# Design of a minibinder against Arabidopsis ABCG3

The target was ABC transporter G family member 3 (ABCG3) from Arabidopsis thaliana.

Target sequence: IAWKDLTVTMKGKRKYSDKVVKSSNGYAFPGTMTVIMGPAKSGKSTLLRALAGRLPPSAKMYGEVFVNGSKSHMPYGSYGFVERETQLIGSLTVREFLYYSALLQLPGFLFQKRSVVEDAIQAMSLSDYANKLIGGHCYMKGLRSGERRRVSIARELVMRPHILFIDEPLYHLDSVSALLMMVTLKKLASMGCTLVFTIYQSSTEVFGLFDRICLLSNGNTLFFGETLACLQHFSNAGFPCPI

Starting binder sequence: SPEDLQRLAEKIIELTREVFRALLLAKQGDPETALRKIEDLERKLQELEDEIGKYSPEEAKRLQDEVEELREWLEYIRKLIEFLLRE

Co-folded model of the target and the binder:
Amino acid sequence: IAWKDLTVTMKGKRKYSDKVVKSSNGYAFPGTMTVIMGPAKSGKSTLLRALAGRLPPSAKMYGEVFVNGSKSHMPYGSYGFVERETQLIGSLTVREFLYYSALLQLPGFLFQKRSVVEDAIQAMSLSDYANKLIGGHCYMKGLRSGERRRVSIARELVMRPHILFIDEPLYHLDSVSALLMMVTLKKLASMGCTLVFTIYQSSTEVFGLFDRICLLSNGNTLFFGETLACLQHFSNAGFPCPI
Amino acid sequence: SPEDLQRLAEKIIELTREVFRALLLAKQGDPETALRKIEDLERKLQELEDEIGKYSPEEAKRLQDEVEELREWLEYIRKLIEFLLRE
């Protein structure tokens, strides 16, 4: 996926015709992790939604988005989008939740849906949790935030997307859980899924796992390129990398 | 008592699983039986909600929230089963 001169404006009660994303350029190669980084209100979630074709009706997009060299929006079912917060069903086990999610969304034979579910469990390192309740019930403990976040991503994997957009995969995770999430996502990308996700900030260890960085501030793309080039760029300008 | 509230929570969990098993039954080609199961589960959910209502709102707040979530799933799945019956 690639974007060129991508500008997004939003109209709302607080601001008229504000440019939330300002002439952004970038790309994500198949099977790689491309990360959109920036502080709050930098435009990172808006850029993510623009690339996924998920902008709200109050937003207008200008510029071009290319998928495999063609101008088009994403076909239905070819991509997944994981929201910052995903509602899970705590009364189901992980396997049950993924199975019934697949059952509701996918046409096809019932035995094929089990295979997709087991693949998603394995891909998100959930094998040890597959028969545990997702939880969050009063009086019953469930999964911790890291496992819950991996379940939310696995739910989208049952659609077998070619591109997966994730809004803040590290949201509310401690540093150990965040590192595990990134290692898991890196492995997922290596198996052929193209990942594009947003991150507010990361540790040095997590930063080293990203393939490409799109750094935003106030809607402006301050840097786009490979991770190593990002470190060198800010070092050459006399500032430490903001990571 | 805390044991009674935990027992009610376990009932909510089992009812939730039965609702999704009814969805599976409908998708396997028996939506008439699945609909009857849904109707029975709606009755059981009402009975469970009535039992939870015997506790103070402070004691039962989370259980009541979970019952409401389950009711939403029941309604959604009922509509899906009714759609399958119309073919």
């Amino acid at each position: 996926i690639a974007w060129k001169d991508l500008t997004v404006t939003m109209k709302g009660k607080r601001k008229y015709s504000d440019k939330v994303v300002k002439s952004s350029n970038g790309y994500a190669f198949p099977g790689t992790m491309t990360v959109i980084m920036g502080p709050a209100k930098s435009g990172k979630s808006t850029l993510l939604r623009a690339l996924a074709g998920r902008l709200p009706p109050s937003a207008k997009m200008y510029g071009e988005v290319f998928v495999n060299g063609s101008k088009s929006h994403m076909p239905y079912g070819s991509y997944g989008f994981v929201e910052r917060e995903t509602q899970l069903i705590g009364s189901l086990t992980v396997r049950e939740f993924l199975y019934y999610s697949a059952l509701l969304q996918l046409p096809g034979f019932l035995f094929q849906k089990r295979s997709v579910v087991e693949d998603a469990i394995q891909a998100m390192s959930l094998s040890d949790y597959a028969n545990k309740l997702i939880g969050g019930h009063c009086y019953m403990k469930g999964l911790r935030s890291g496992e819950r976040r991996r379940v939310s991503i696995a739910r989208e994997l049952v659609m077998r997307p070619h591109i997966l957009f994730i809004d803040e995969p590290l949201y509310h995770l401690d540093s150990v859980s965040a590192l595990l999430m990134m290692v898991t996502l890196k492995k997922l990308a290596s198996m052929g899924c193209t990942l594009v996700f947003t991150i507010y900030q990361s540790s040095t260890e997590v930063f080293g796992l990203f393939d490409r960085i799109c750094l935003l501030s106030n809607g402006n793309t301050l840097f786009f390129g490979e991770t190593l080039a990002c470190l060198q760029h800010f070092s050459n300008a006399g500032f430490p990398c903001p990571i | 008592s805390p044991e009674d509230l935990q027992r009610l929570a376990e009932k909510i969990i089992e009812l939730t699983r039965e609702v999704f098993r009814a969805l599976l039954l409908a998708k396997q080609g028996d939506p008439e039986t699945a609909l009857r199961k849904i109707e029975d589960l709606e009755r059981k959910l009402q009975e469970l909600e009535d039992e939870i209502g015997k506790y103070s709102p402070e004691e039962a707040k989370r259980l009541q929230d979970e019952v409401e979530e389950l009711r939403e799933w029941l309604e959604y799945i009922r509509k899906l089963i009714e759609f399958l019956l119309r073919e």

All structures and effects on binding were computed, not measured.

## The third helix and the interface margins

Trial 1 made two replacements in the binder's third helix, E59->L and E69->K. E59 had grazed target Y139, and E69 had brushed target Q87 and L88. The variant scored about level with the starting design, which remained the current lead. Neither new residue held a contact, and binder R62 left target C138, suggesting that these interactions mattered little.

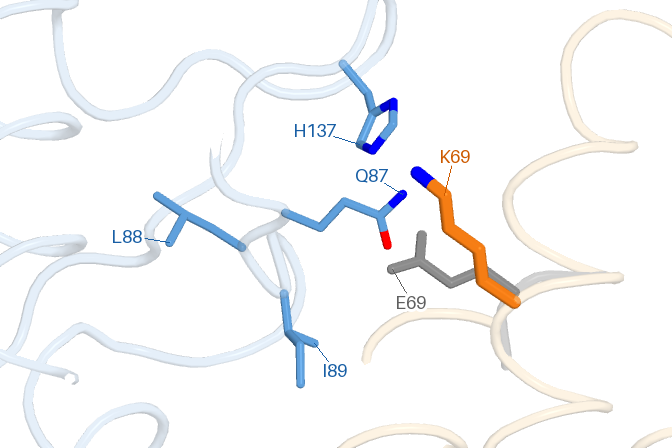
E69->K beside target Q87, L88, I89 and H137, with the old side chain gray, the new one orange and target residues blue. Here and below, any dashes link polar atoms that lie close in one sampled model; the text counts only contacts that most of the models share.

Trial 2 paired E69->K with E10->R, at a first-helix position without a stable target contact. Predicted binding was essentially unchanged, and neither replacement was kept. Both new side chains stayed clear of the target, which may explain why the charge reversals were tolerated.

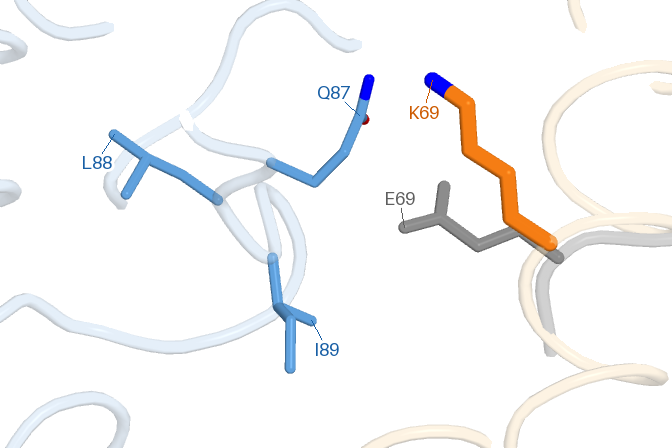
E69->K with target Q87, L88 and I89.

## The contact with target Y139 and the central helical face

In trial 3, L5->F replaced a first-helix leucine that rested against target Y139. The variant scored slightly above the starting design and became the current lead. F5 kept the same partner, and its aromatic ring may have offered the tyrosine a somewhat broader surface.

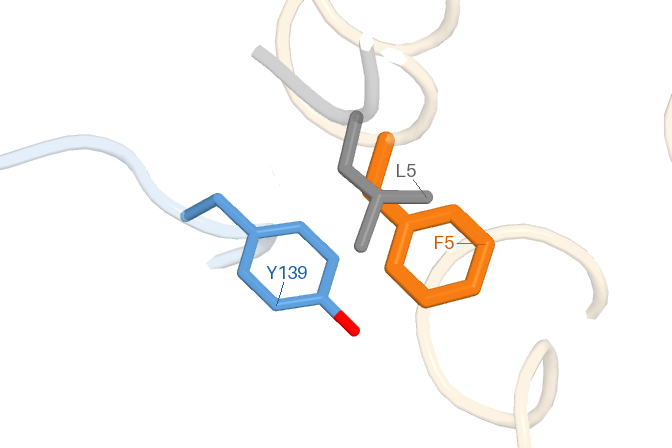
L5->F beside target Y139.

Trial 4 combined F5->L, at the contact with target Y139, with E69->K and Q28->M. First-helix Q28 had no persistent partner in the current lead. The set was predicted to impair binding slightly and was dropped. M28 and K69 made no stable contacts, while binder L24 shifted from target Y99 to L103. L5 still met Y139, but giving up the phenylalanine could account for so small a loss.

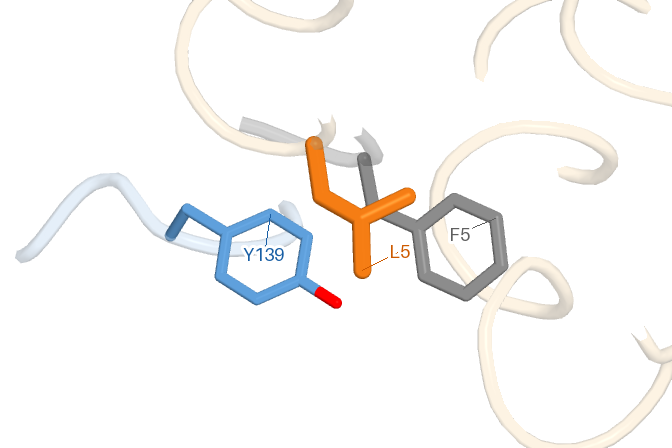
F5->L beside target Y139.

Trial 5 joined F5->L and E69->K to I13->F, replacing a first-helix isoleucine that lay against target S91 and M140. The variant scored below the current lead, which was retained. F13 touched the same residues, and binder R17 gained a hydrogen bond to the backbone of target S91, so the contacts did not explain the decline. The ring may have fitted less well than the compact isoleucine, although it was not tested alone.

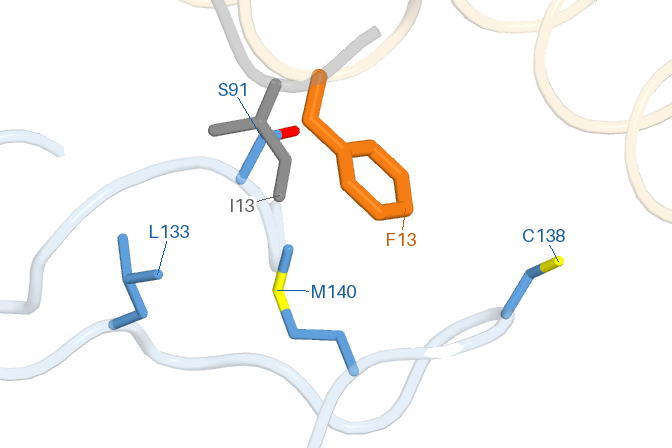
I13->F among target S91, L133, C138 and M140.

In trial 6, F5->L and E69->K accompanied Y76->L, at a third-helix tyrosine that just reached target L104. This combination was expected to hurt binding and was set aside. L76 held no target contact, although the backbone of binder E59 gained a hydrogen bond to target Y139. The larger tyrosine may have helped cover the edge of the nonpolar patch around L104.

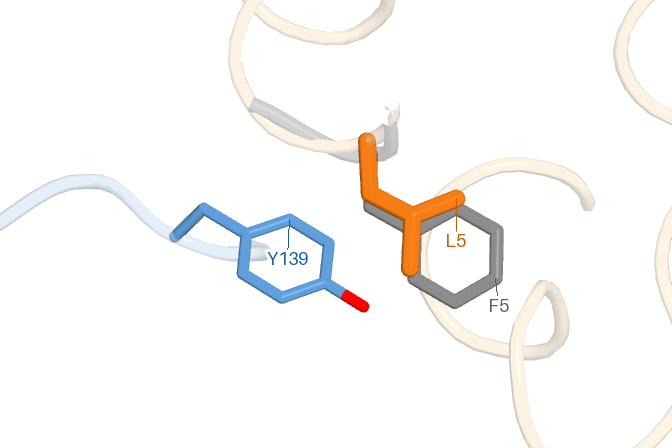
F5->L next to target Y139.

Trial 7 combined F5->L and E69->K with L25->E, at a first-helix leucine with no regular target partner. The result scored below the current lead and was discarded. E25 also stayed off the target. Binder Q6 and A9 gained contacts with target Y139, but binder E66 lost its hydrogen bond to target H137. That loss, or a charge disturbing the binder's own packing, could have contributed.

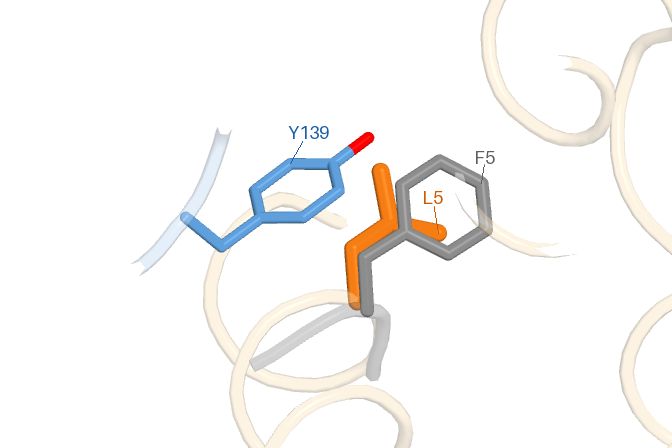
F5->L shown with target Y139.

## The target loop from H137 to M140 and supporting binder positions

Trial 8 introduced R62->E and E69->K into the third helix, where R62 had only skimmed target Y139. The pair was predicted to improve binding, and both joined F5 in the current lead. E62 settled against target H137, while K69 had no stable partner. Binder A9, I12 and T16 gained contacts with target Y139, M140 and L92, respectively, and binder L63 left target C138 and Y139. Glutamate plausibly suited the histidine better than arginine did, though the two replacements were not separated.

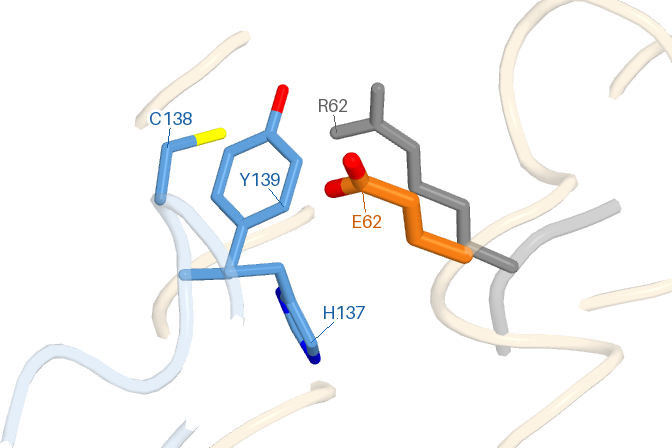
R62->E beside target H137, C138 and Y139.

Trial 9 made F5->L, E59->R and E62->R. F5 had lain against target Y139 and E62 against target H137, whereas E59 had no lasting contact. The set probably impaired predicted binding and was not adopted. R59 formed a backbone hydrogen bond to Y139, but R62 only brushed the loop. The new bond apparently did not offset the two reversions.

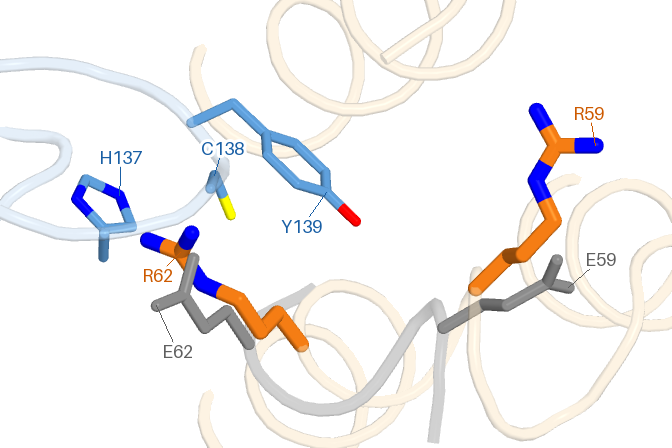
E62->R and E59->R with target H137, C138 and Y139.

Trial 10 repeated F5->L and E62->R with V19->A, at a first-helix valine that did not engage the target. The variant scored below the current lead and was dropped. A19 made no contact either, and R62 lay against target C138. Binder I12 and E66 lost their packing with target M140, as did binder T16 with target L92. Alanine may have supported the helices less well, but the reversions alone could explain the result.

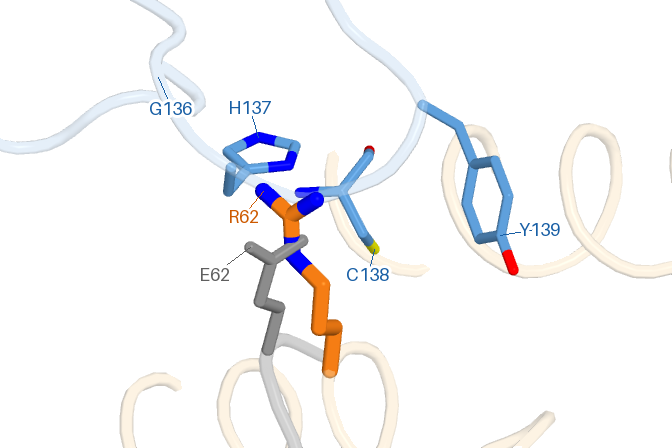
E62->R near target G136, H137, C138 and Y139.

In trial 11, F5->L and E62->R came with R21->E, at a first-helix arginine that lightly touched target Y100. The combination was expected to hurt binding, though with some doubt, and the current lead stood. E21 kept the faint contact, and R62 again met target C138. Given the reversions, the trial revealed little about the preferred charge at position 21.

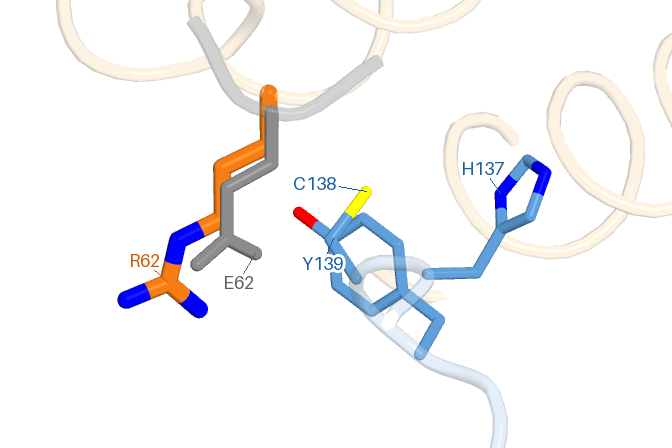
E62->R beside target H137, C138 and Y139.

Trial 12 tested E10->R alone, replacing a glutamate that still had no target partner. It scored about level with the current lead and was not carried forward. R10 likewise stayed unengaged, consistent with a position tolerant of either charge. Elsewhere, binder Q6, K27 and L63 gained contacts while E62 lost its packing against target H137, so that contact was apparently either dispensable or compensated.

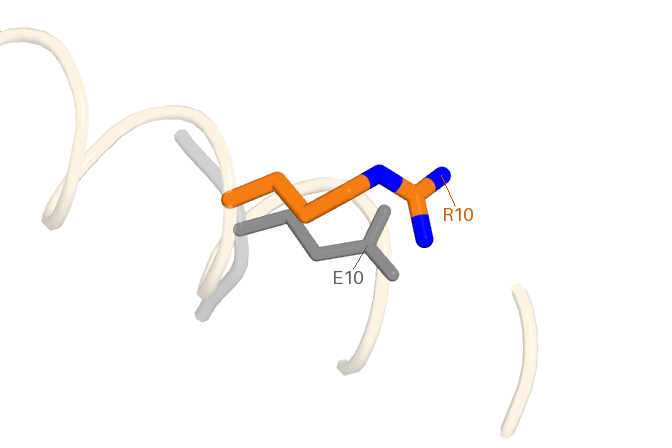
E10->R, with no target residue near enough to be drawn.

Trial 13 combined F5->L and E62->R with L80->F, at a third-helix leucine on the fringe of target L104. The variant scored far below the current lead and was rejected. F80 found no stable contact, L5 and R62 only grazed the loop, and the packing with target M140 and L92 that was lost in trial 10 disappeared again. Because the drop exceeded those of other variants with the same reversions, the bulky ring may have disturbed the helical bundle.

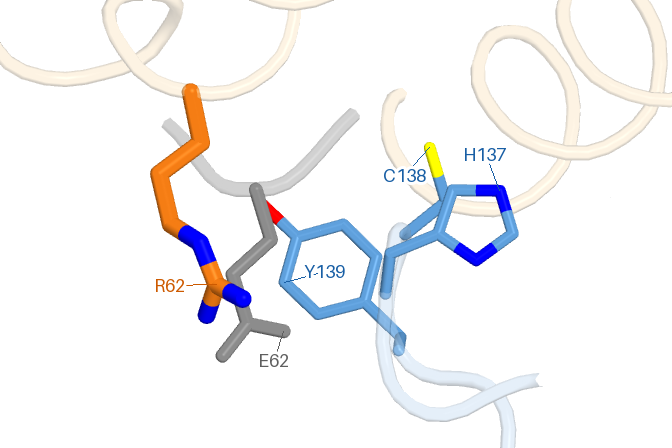
E62->R shown with target H137, C138 and Y139.

Trial 14 made F5->L, L45->I, E51->K, E62->Y and D65->E. F5 and E62 had rested on target Y139 and H137, respectively, while second-helix L45 and E51 and third-helix D65 had no lasting target contacts. Together the replacements were predicted to improve binding, and all entered the current lead. Y62 spread across target H137, C138 and Y139, L5 still met Y139, and binder L63 regained it. I45, K51 and E65 stayed off the target. The broad tyrosine ring offered a plausible explanation, but its contribution was not isolated.

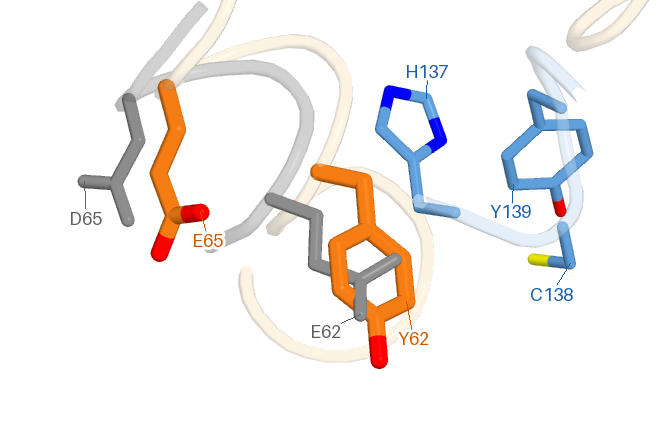
E62->Y and D65->E with target H137, C138 and Y139.

## The interface as a whole

The design from trial 14 was the best overall and scored far above the start, with moderate confidence in its predicted interface. Its net replacements were L45->I, E51->K, R62->Y, D65->E and E69->K.

Final binder sequence: SPEDLQRLAEKIIELTREVFRALLLAKQGDPETALRKIEDLERKIQELEDKIGKYSPEEAKYLQEEVEKLREWLEYIRKLIEFLLRE

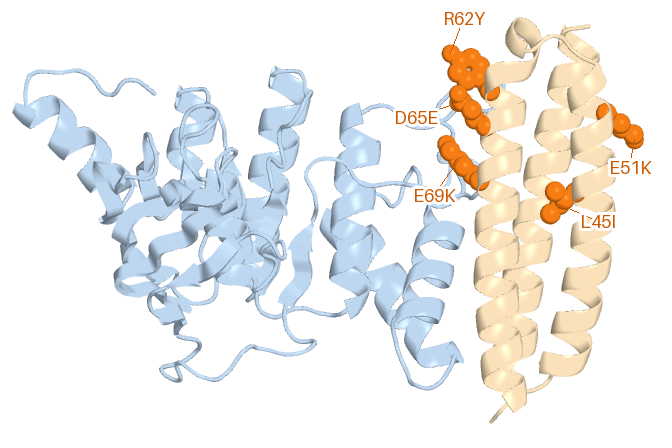
The final complex, with the target pale blue, the binder pale orange and side chains that differ from the start as orange spheres.

The predictions favored a largely nonpolar first-helix face. Binder L5, Q6 and A9 met target Y139, with phenylalanine slightly preferred at position 5. Binder I12, I13 and T16 covered target S91, L92, L133 and M140. Binder F20, L23 and L24, with third-helix W73, supplied large hydrophobic side chains for target I89, Y99, Y100, L103 and L104. Polar links ran from binder R17 to target E96, binder K27 to the target L103 backbone, and binder E66 to target H137. Most of these positions were never varied, so their roles rested on modelled contacts alone.

At binder position 62, the favored designs carried glutamate or, in the best case, tyrosine against the target loop, in place of arginine. Positions 10 and 69 appeared to accept either charge. The predictions argued against phenylalanine at 13 and especially 80, glutamate at 25 and leucine at 76, although each was tested only alongside other replacements.